Side-chain requirements for a nanobody against a TRM112-like protein

The site on the multifunctional methyltransferase subunit TRM112-like protein from Protostomia posed a problem of mixed chemistry. Methionine, leucine and isoleucine side chains lay among exposed backbone groups and charged residues, so a binder had to cover nonpolar surface without leaving buried polar groups unpaired. Every structure described here, and every gain, loss or lack of change in binding, was computed rather than measured.

Target sequence: MKLLTHNMLTSNIIKGVTKGFPLKIVAKKVEVKEVDYNAAFIIKTLSRVDWPALHQAAIEVGHGEELPDELGEDFKENDTLLKKIHNALLQVEVIDGDLVCPESGRTFPISNGIPNMLLLEHEVGN

Starting nanobody: QVQLQESGGGLVQAGGSLRLSCAASGNPSGIKNLGWYRQAPGKEREFVAAIYGDFVTEYADSVKGRFTISRDNAKNTVYLQMNSLKPEDTAVYYCASLGAGYWGQGTQVTVSS

Computed backbone of the complex, before any changes:
């Protein structure tokens, strides 16, 4: 699971959950895999990313030192920072672990880098 | 309720291409994350590809570089473009809502050598 993928995941669809974002990461195995750097993609993607959630996820998987607490207005001009963001978003992968709803405690396994976010119909809120 | 309907399966020769469609109907407003799974005879259902929101995609290692997931929000439809098909891609392909608990009925893909 890439941390970009994690930023898109919520458990708010679980019945009675309103604070199911971000999901807590309990990582068992983390790898760094090479992905071609594209600064324009990173800049565009960051407009769609919740930065506090990304920063917290990076801490939880042992890559928090690479990222600042807050994203400055001039981040687009900082090539060193953009490369660190690229690493955290796209190159850090949780191979095995769990995602945990911070409100309900509902656990979703990560196996072979793929989060299992499948719910039973009776778990879905209306 | 949401209903998911797959289409575009069939028989194809090895090296060929197919495009699967997954159309969502009913009240699809809660469906932001969709995936494709497949099941070969005598095997467990396995992950193929997923799209999260509009642009975040994930693929199984076995299909990377050959398969492409995409979506058309105006049509409430997710696509799986399958290129360079191999006999081991033969399976029933299922569309699923990730986090909403809905599954399609499946579409058969058969790749002959």
């Amino acid at each position: 699971m890439k941390l970009l993928t994690h930023n898109m995941l919520t458990s708010n669809i679980i019945k009675g959950v309103t604070k199911g974002f971000p999901l807590k990461i309990v990582a068992k195995k983390v790898e760094v895999k090479e992905v071609d750097y594209n600064a324009a993609f990173i800049i565009k993607t960051l407009s769609r990313v919740d930065w506090p959630a990304l920063h917290q996820a990076a801490i939880e998987v042992g890559h928090g030192e690479e990222l600042p607490d807050e994203l400055g207005e001039d981040f687009k001009e900082n090539d060193t920072l953009l490369k660190k963001i690229h690493n955290a978003l796209l190159q850090v992968e949780v191979i095995d672990g769990d995602l945990v709803c911070p409100e309900s405690g509902r656990t979703f396994p990560i196996s072979n880098g793929i989060p299992n976010m499948l719910l039973l119909e009776h778990e879905v809120g209306n | 309720q949401v209903q998911l309907q797959e289409s575009g399966g069939g028989l194809v020769q090895a090296g060929g291409s197919l495009r699967l469609s997954c159309a969502a109907s009913g009240n699809p407003s809660g469906i932001k994350n969709l995936g494709w799974y497949r099941q070969a005879p005598g095997k467990e259902r396995e992950f193929v590809a997923a799209i999260y929101g509009d642009f975040v995609t994930e693929y199984a290692d076995s299909v990377k570089g050959r398969f492409t997931i995409s979506r058309d929000n105006a049509k409430n439809t997710v696509y799986l473009q399958m290129n360079s098909l191999k006999p081991e891609d033969t399976a029933v392909y299922y569309c699923a809502s990730l986090g909403a608990g809905y599954w399609g009925q499946g579409t058969q893909v058969t790749v002959s050598s």

Numbering is sequential along each chain, and residues belong to the nanobody unless assigned to the target. Initially, CDR2 covered target L4, T5, M8, L9, T45 and R48, CDR3 met target M117, and framework F47 and W103 rested on target I114 and L118, respectively. Each variant was made from, and compared with, the best design so far, the incumbent.

The swap of G to A at position 30 altered a CDR1 residue that grazed target I13. Should it be adopted, the prediction ran, the target would be held more tightly, and it was carried forward. A30 also only grazed that residue, leaving the gain unexplained by contacts.

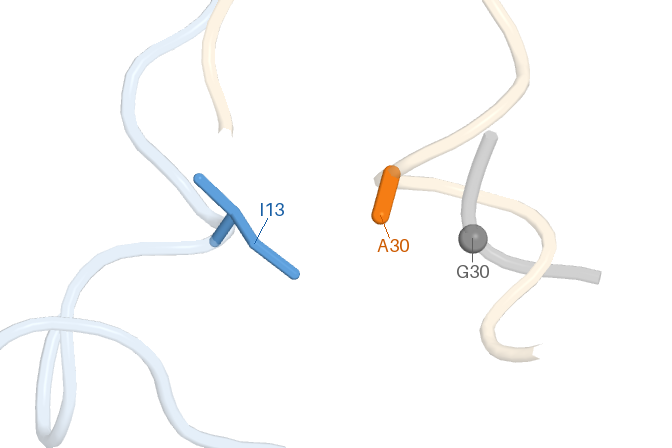
G to A at position 30 beside target I13, with the old side chain gray, the new orange and the target blue. The close-ups each come from a single predicted structure, whose polar contacts are dashed; a bond that most other predictions lack is treated as absent in the text.

Y to P at position 52, V to F at 56 and G to R at 99 came together. Y52 had covered target T5, M8 and L9, V56 had met target L4 and M8, and G99 had shared a backbone hydrogen bond with target M117. With these swaps, the modelled hold was far less firm. No reliable pose emerged, and no single swap could be blamed.

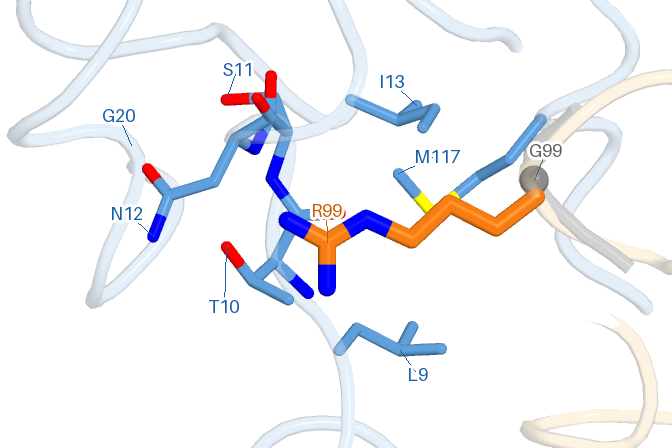
G to R at position 99, overlaid on the incumbent's pose near target L9 to I13 and M117.

G to Y at position 99 changed only the backbone partner of target M117. In this variant, the predicted hold was about the same, and glycine stayed. Y99 contacted target I13 and M117 and hydrogen-bonded to the backbone of target M8, T10 and L119, while N27 bonded to that of target G125. Losing the original bond may have offset these additions.

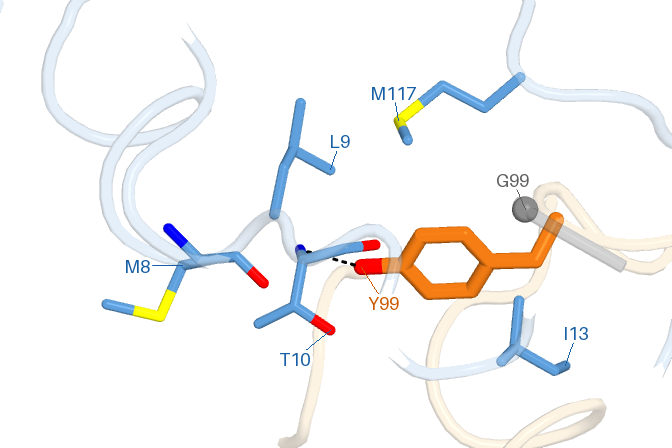
G to Y at position 99 among target M8, L9, T10, I13 and M117.

F to K at position 55 replaced a CDR2 ring lying against target M8, T45 and R48. The swap was predicted to disfavor binding strongly. No dependable pose was found, but lysine presumably sacrificed nonpolar contact while bringing positive charge toward the arginine.

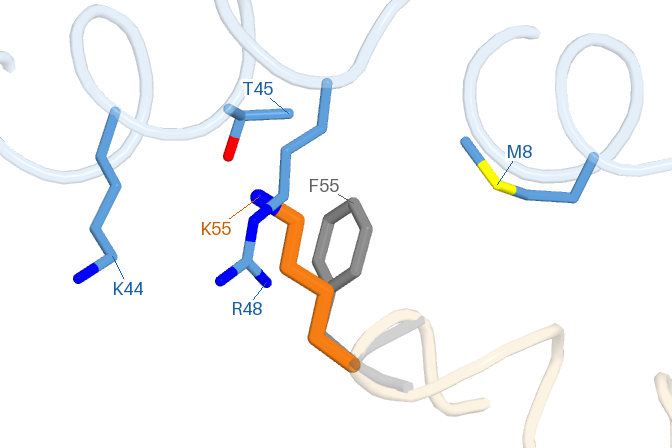
F to K at position 55, overlaid on the incumbent's pose near target M8, K44, T45 and R48.

N to Y at position 27, F to D at 55 and A to G at 100 removed the same ring and altered light contacts, those of N27 with target I13, G125 and N126 and of A100 with target I13, M117, L119 and V124. With these in place, expected binding was far worse. The pose was uncertain, though losing the ring plausibly contributed.

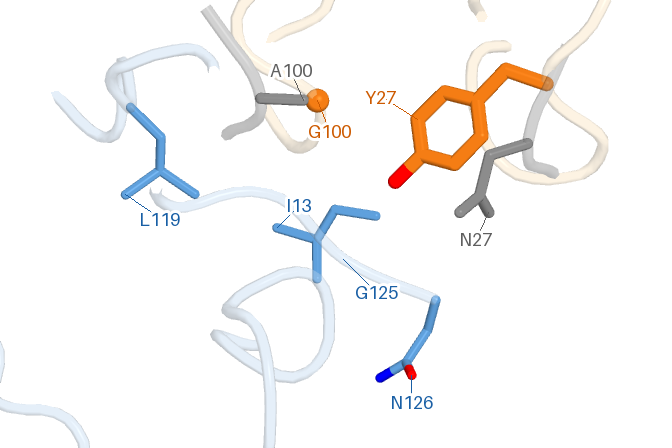
A to G at position 100 and N to Y at 27, overlaid on the incumbent's pose near target I13, L119, G125 and N126.

Y to L at position 52, T to E at 57 and G to K at 99 replaced the ring over target T5, M8 and L9, a threonine without steady contact, and the partner of target M117. Were they adopted, the predicted hold would be far weaker. Without a trustworthy pose, the cause remained open.

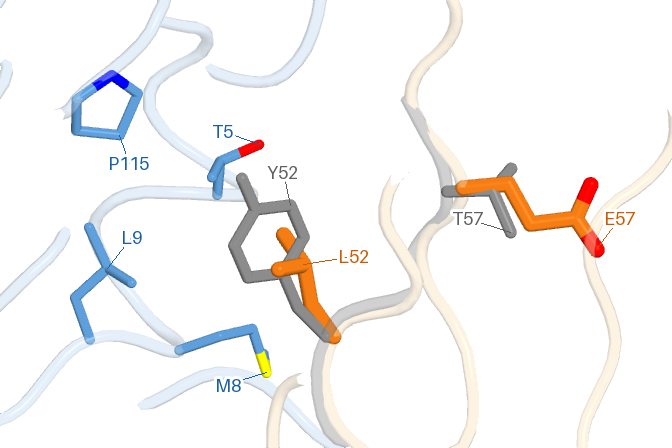
Y to L at position 52 and T to E at 57, overlaid on the incumbent's pose near target T5, M8, L9 and P115.

A to E at position 30 lengthened a side chain that skimmed target I13. With glutamate, the modelled binder held about as firmly, and alanine remained. E30 lay more fully against the isoleucine, perhaps gaining only enough to pay for partly desolvating its charge.

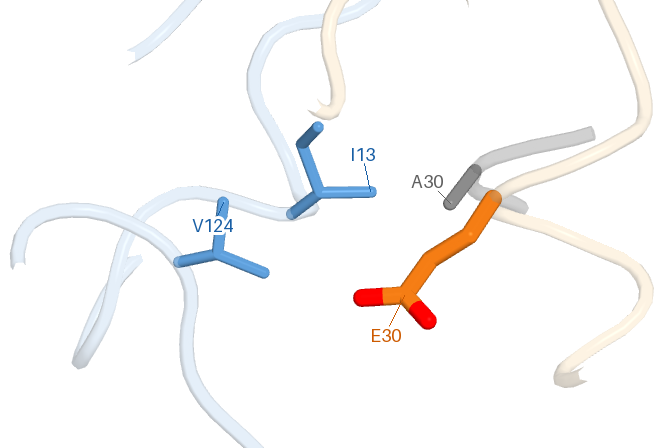
A to E at position 30 near target I13 and V124.

F to T at position 55 put a small polar residue where the ring had met target M8, T45 and R48. In this variant, the computed hold was weaker. T55 touched and hydrogen-bonded to target R48, which apparently did not repay the lost contact with the other two residues.

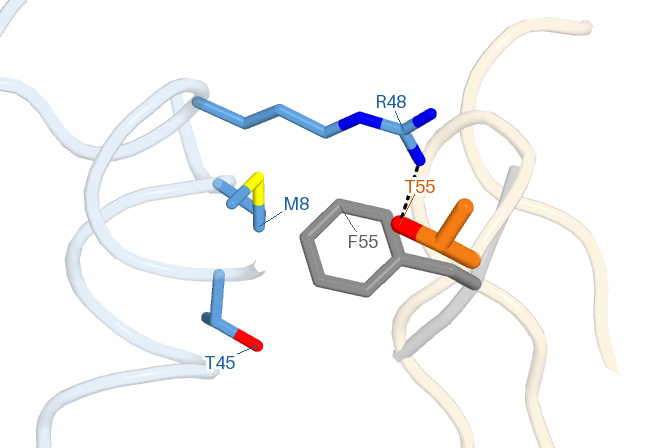
F to T at position 55 near target M8, T45 and R48.

A to V at position 30, beside target I13, accompanied F to E at 55, against target M8, T45 and R48. The pair was predicted to disfavor binding. V30 pressed on target I13 and E55 formed salt bridges with target K44 and R48, but the pose shifted. Y37, E44 and Y52 gained interactions with target I114, N112 and T5, respectively, while Y52, V56 and G99 lost those with target L9, M8 and M117. Charge pairing seemed a poor substitute for the original fit.

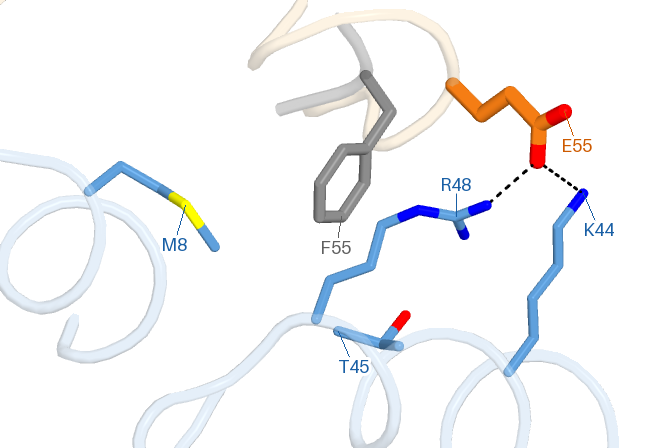
F to E at position 55 near target M8, K44, T45 and R48.

F to Q at position 55 exchanged the ring on target M8, T45 and R48 for a neutral amide. With glutamine in place, expected binding was worse. Q55 retained only target R48, and V56 lost target M8, suggesting that the ring also helped seat its neighbor.

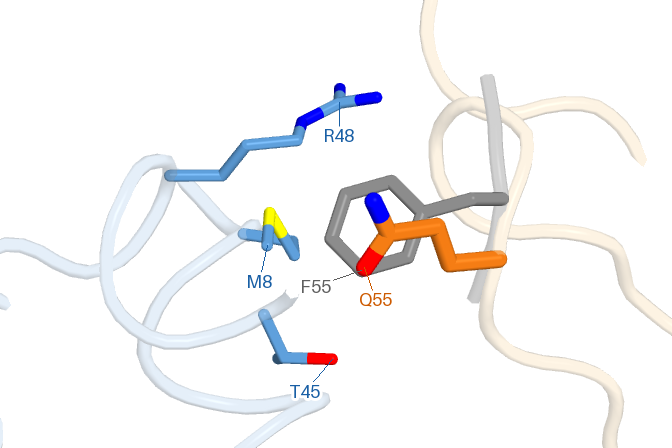
F to Q at position 55 near target M8, T45 and R48.

E to W at position 58, G to W at 99 and A to V at 100 enlarged the hydrogen-bond partners of target T5 and M117 and a lightly engaged alanine. Should all be adopted, the target was expected to be held far more weakly. No pose was convincing, so crowding remained only a possible explanation.

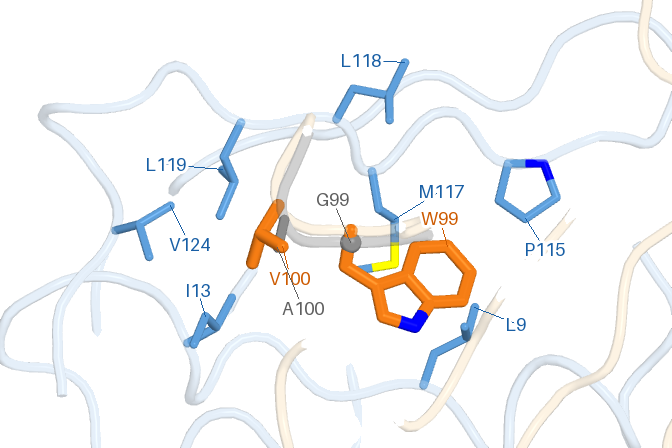
G to W at position 99 and A to V at 100, overlaid on the incumbent's pose near target I13, M117, L119 and V124.

N to T at position 27 and Y to S at 52 changed a glancing neighbor of target I13 and the ring over target T5, M8 and L9. With both, the modelled binder held far less firmly. It could not be placed reliably, perhaps because serine left that largely nonpolar patch uncovered.

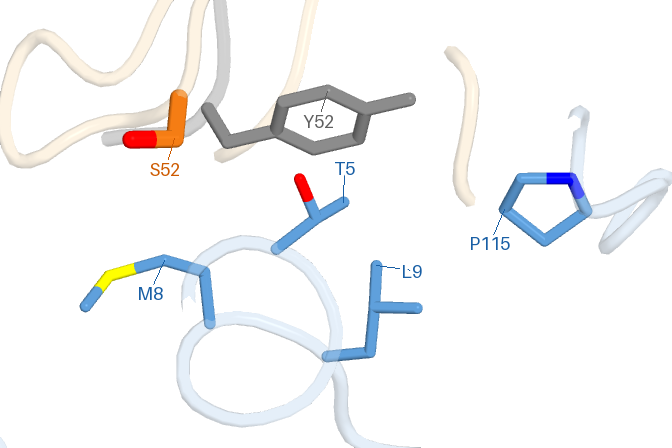
Y to S at position 52, overlaid on the incumbent's pose near target T5, M8, L9 and P115.

S to L at position 29 and N to D at 33 altered CDR1, where S29 had brushed target I13 and N33 target M8 and L9. In this variant, the predicted hold was stronger, and it became the incumbent. L29 settled against target N12 and I13, D33 remained marginal, and K32 bonded to the backbone of target M8, although G99 lost its backbone bond. Added burial by leucine was a likely reason, but neither swap was isolated.

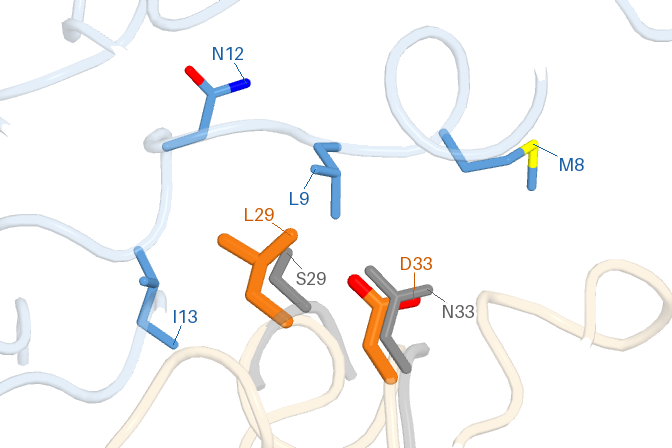
S to L at position 29 and N to D at 33 near target M8, L9, N12 and I13.

Y to L at position 52 and G to L at 99 replaced the ring on target T5, M8 and L9 and a glycine now just skirting target I13, M117 and L119. Together they strongly disfavored computed binding. No credible pose resulted, as with the earlier replacements of Y52, though none of those had come alone either.

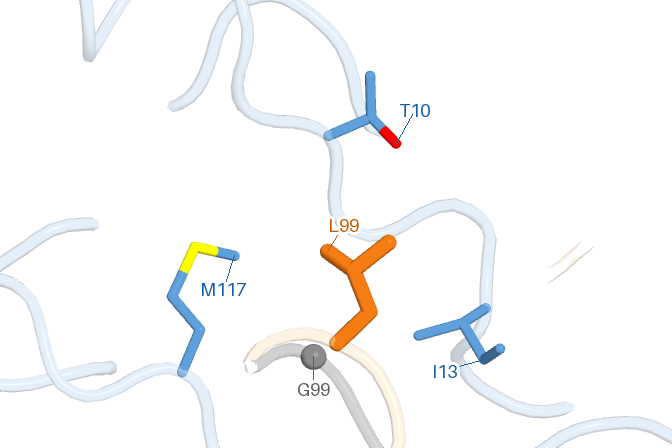
G to L at position 99, overlaid on the incumbent's pose near target T10, I13 and M117.

V to F at position 56, L to R at 98 and G to P at 99 were combined. V56 had contacted target L4, T5 and M8, while the two CDR3 residues had lain loosely around target M117. With these in place, expected binding was worse. P99 met target T10, I13, M117 and L119, and R98 made little contact. However, F56 missed target M8, L29 and K32 lost their interactions, and K64 approached the like charge of target K2. These costs probably outweighed the proline's contacts.

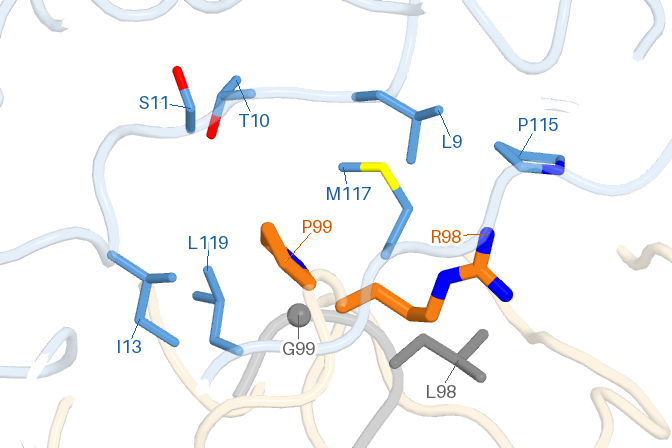
G to P at position 99 and L to R at 98 near target T10, I13, P115, M117 and L119.

P to S at position 28, D to N at 33 and D to G at 54 came together. P28 had lacked steady contact, D33 had grazed target M8 and L9, and D54 had formed a salt bridge with target R48. Were they adopted, the predicted hold would be tighter, and all were carried forward. Neither S28 nor G54 made steady contact, but the restored N33 bonded to the backbone of target M8, L29 reached target T10, F55 regained target T45, and G99 recovered its bond. Better loop seating may have outweighed the lost salt bridge.

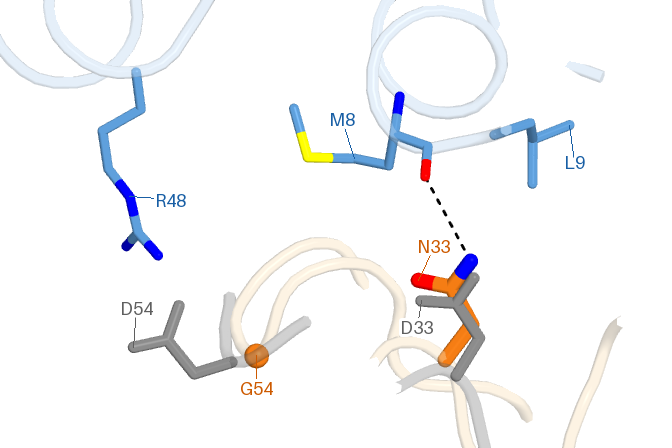
D to N at position 33 and D to G at 54 near target M8, L9 and R48.

L to S at position 29 accompanied K to R at 32 and E to Q at 58. L29 had covered target T10, N12 and I13, K32 had bonded to target M8, and E58 now only brushed target K2 and T5. With these swaps, the modelled hold was about as firm, and the incumbent stood. S29 lost contact, R32 preserved the bond, and Q58 bonded to the backbone of target G113, so gains and losses possibly cancelled.

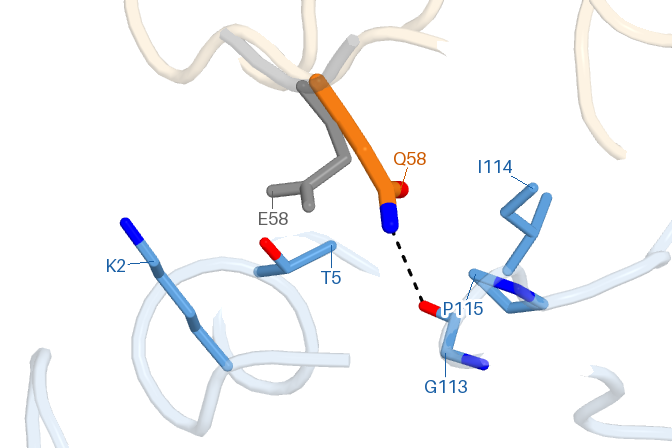
E to Q at position 58 near target K2, T5, G113, I114 and P115.

N to Y at position 27 joined G to D at 53 and F to L at 55. N27 had skimmed target I13 and N126, the G53 backbone had bonded to target R48, and F55 had spanned target M8, T45 and R48. In this variant, the predicted hold was far weaker. Y27 met target I13, and D53 kept the backbone bond, adding contact with target M8 and a salt bridge to target R48. L55 lay against target L4, F41 and R48, but neither it nor V56 engaged target M8, a loss that may have dominated.

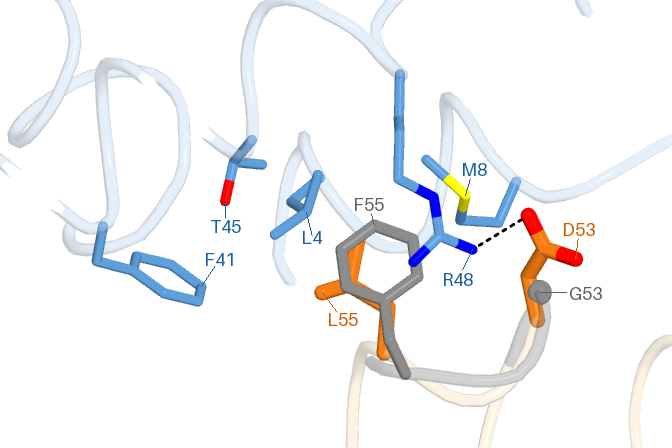
F to L at position 55 and G to D at 53 near target L4, M8, F41, T45 and R48.

The best design overall carried P to S at position 28, S to L at 29, G to A at 30 and D to G at 54. Its interface was modelled with confidence, and its predicted binding was far better than at the start.

Final nanobody: QVQLQESGGGLVQAGGSLRLSCAASGNSLAIKNLGWYRQAPGKEREFVAAIYGGFVTEYADSVKGRFTISRDNAKNTVYLQMNSLKPEDTAVYYCASLGAGYWGQGTQVTVSS

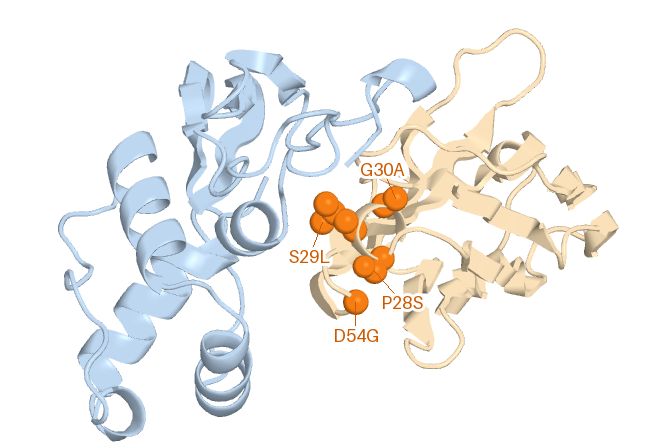
The final complex, with the target pale blue, the nanobody pale orange and side chains differing from the start as orange spheres.

The predictions favored a nonpolar CDR2 core around target M8, made of aromatic F55 and Y52 and compact V56. Evidence was firmest at position 55, where lysine, threonine and glutamine each fared worse alone. Around this core, they favored K32 and N33 as hydrogen-bond donors to the target backbone, small residues at 30, 53 and 54, and leucine at 29, although glutamate was tolerated at 30 and the leucine was dispensable in one combination. Position 99 accepted glycine or tyrosine, while aromatic Y37, F47, Y102 and W103, never varied, covered target I114, L118 and V124. The predictions argued against combinations that removed Y52, and against trading the F55 ring for polar or charged groups, even ones that bonded to target R48.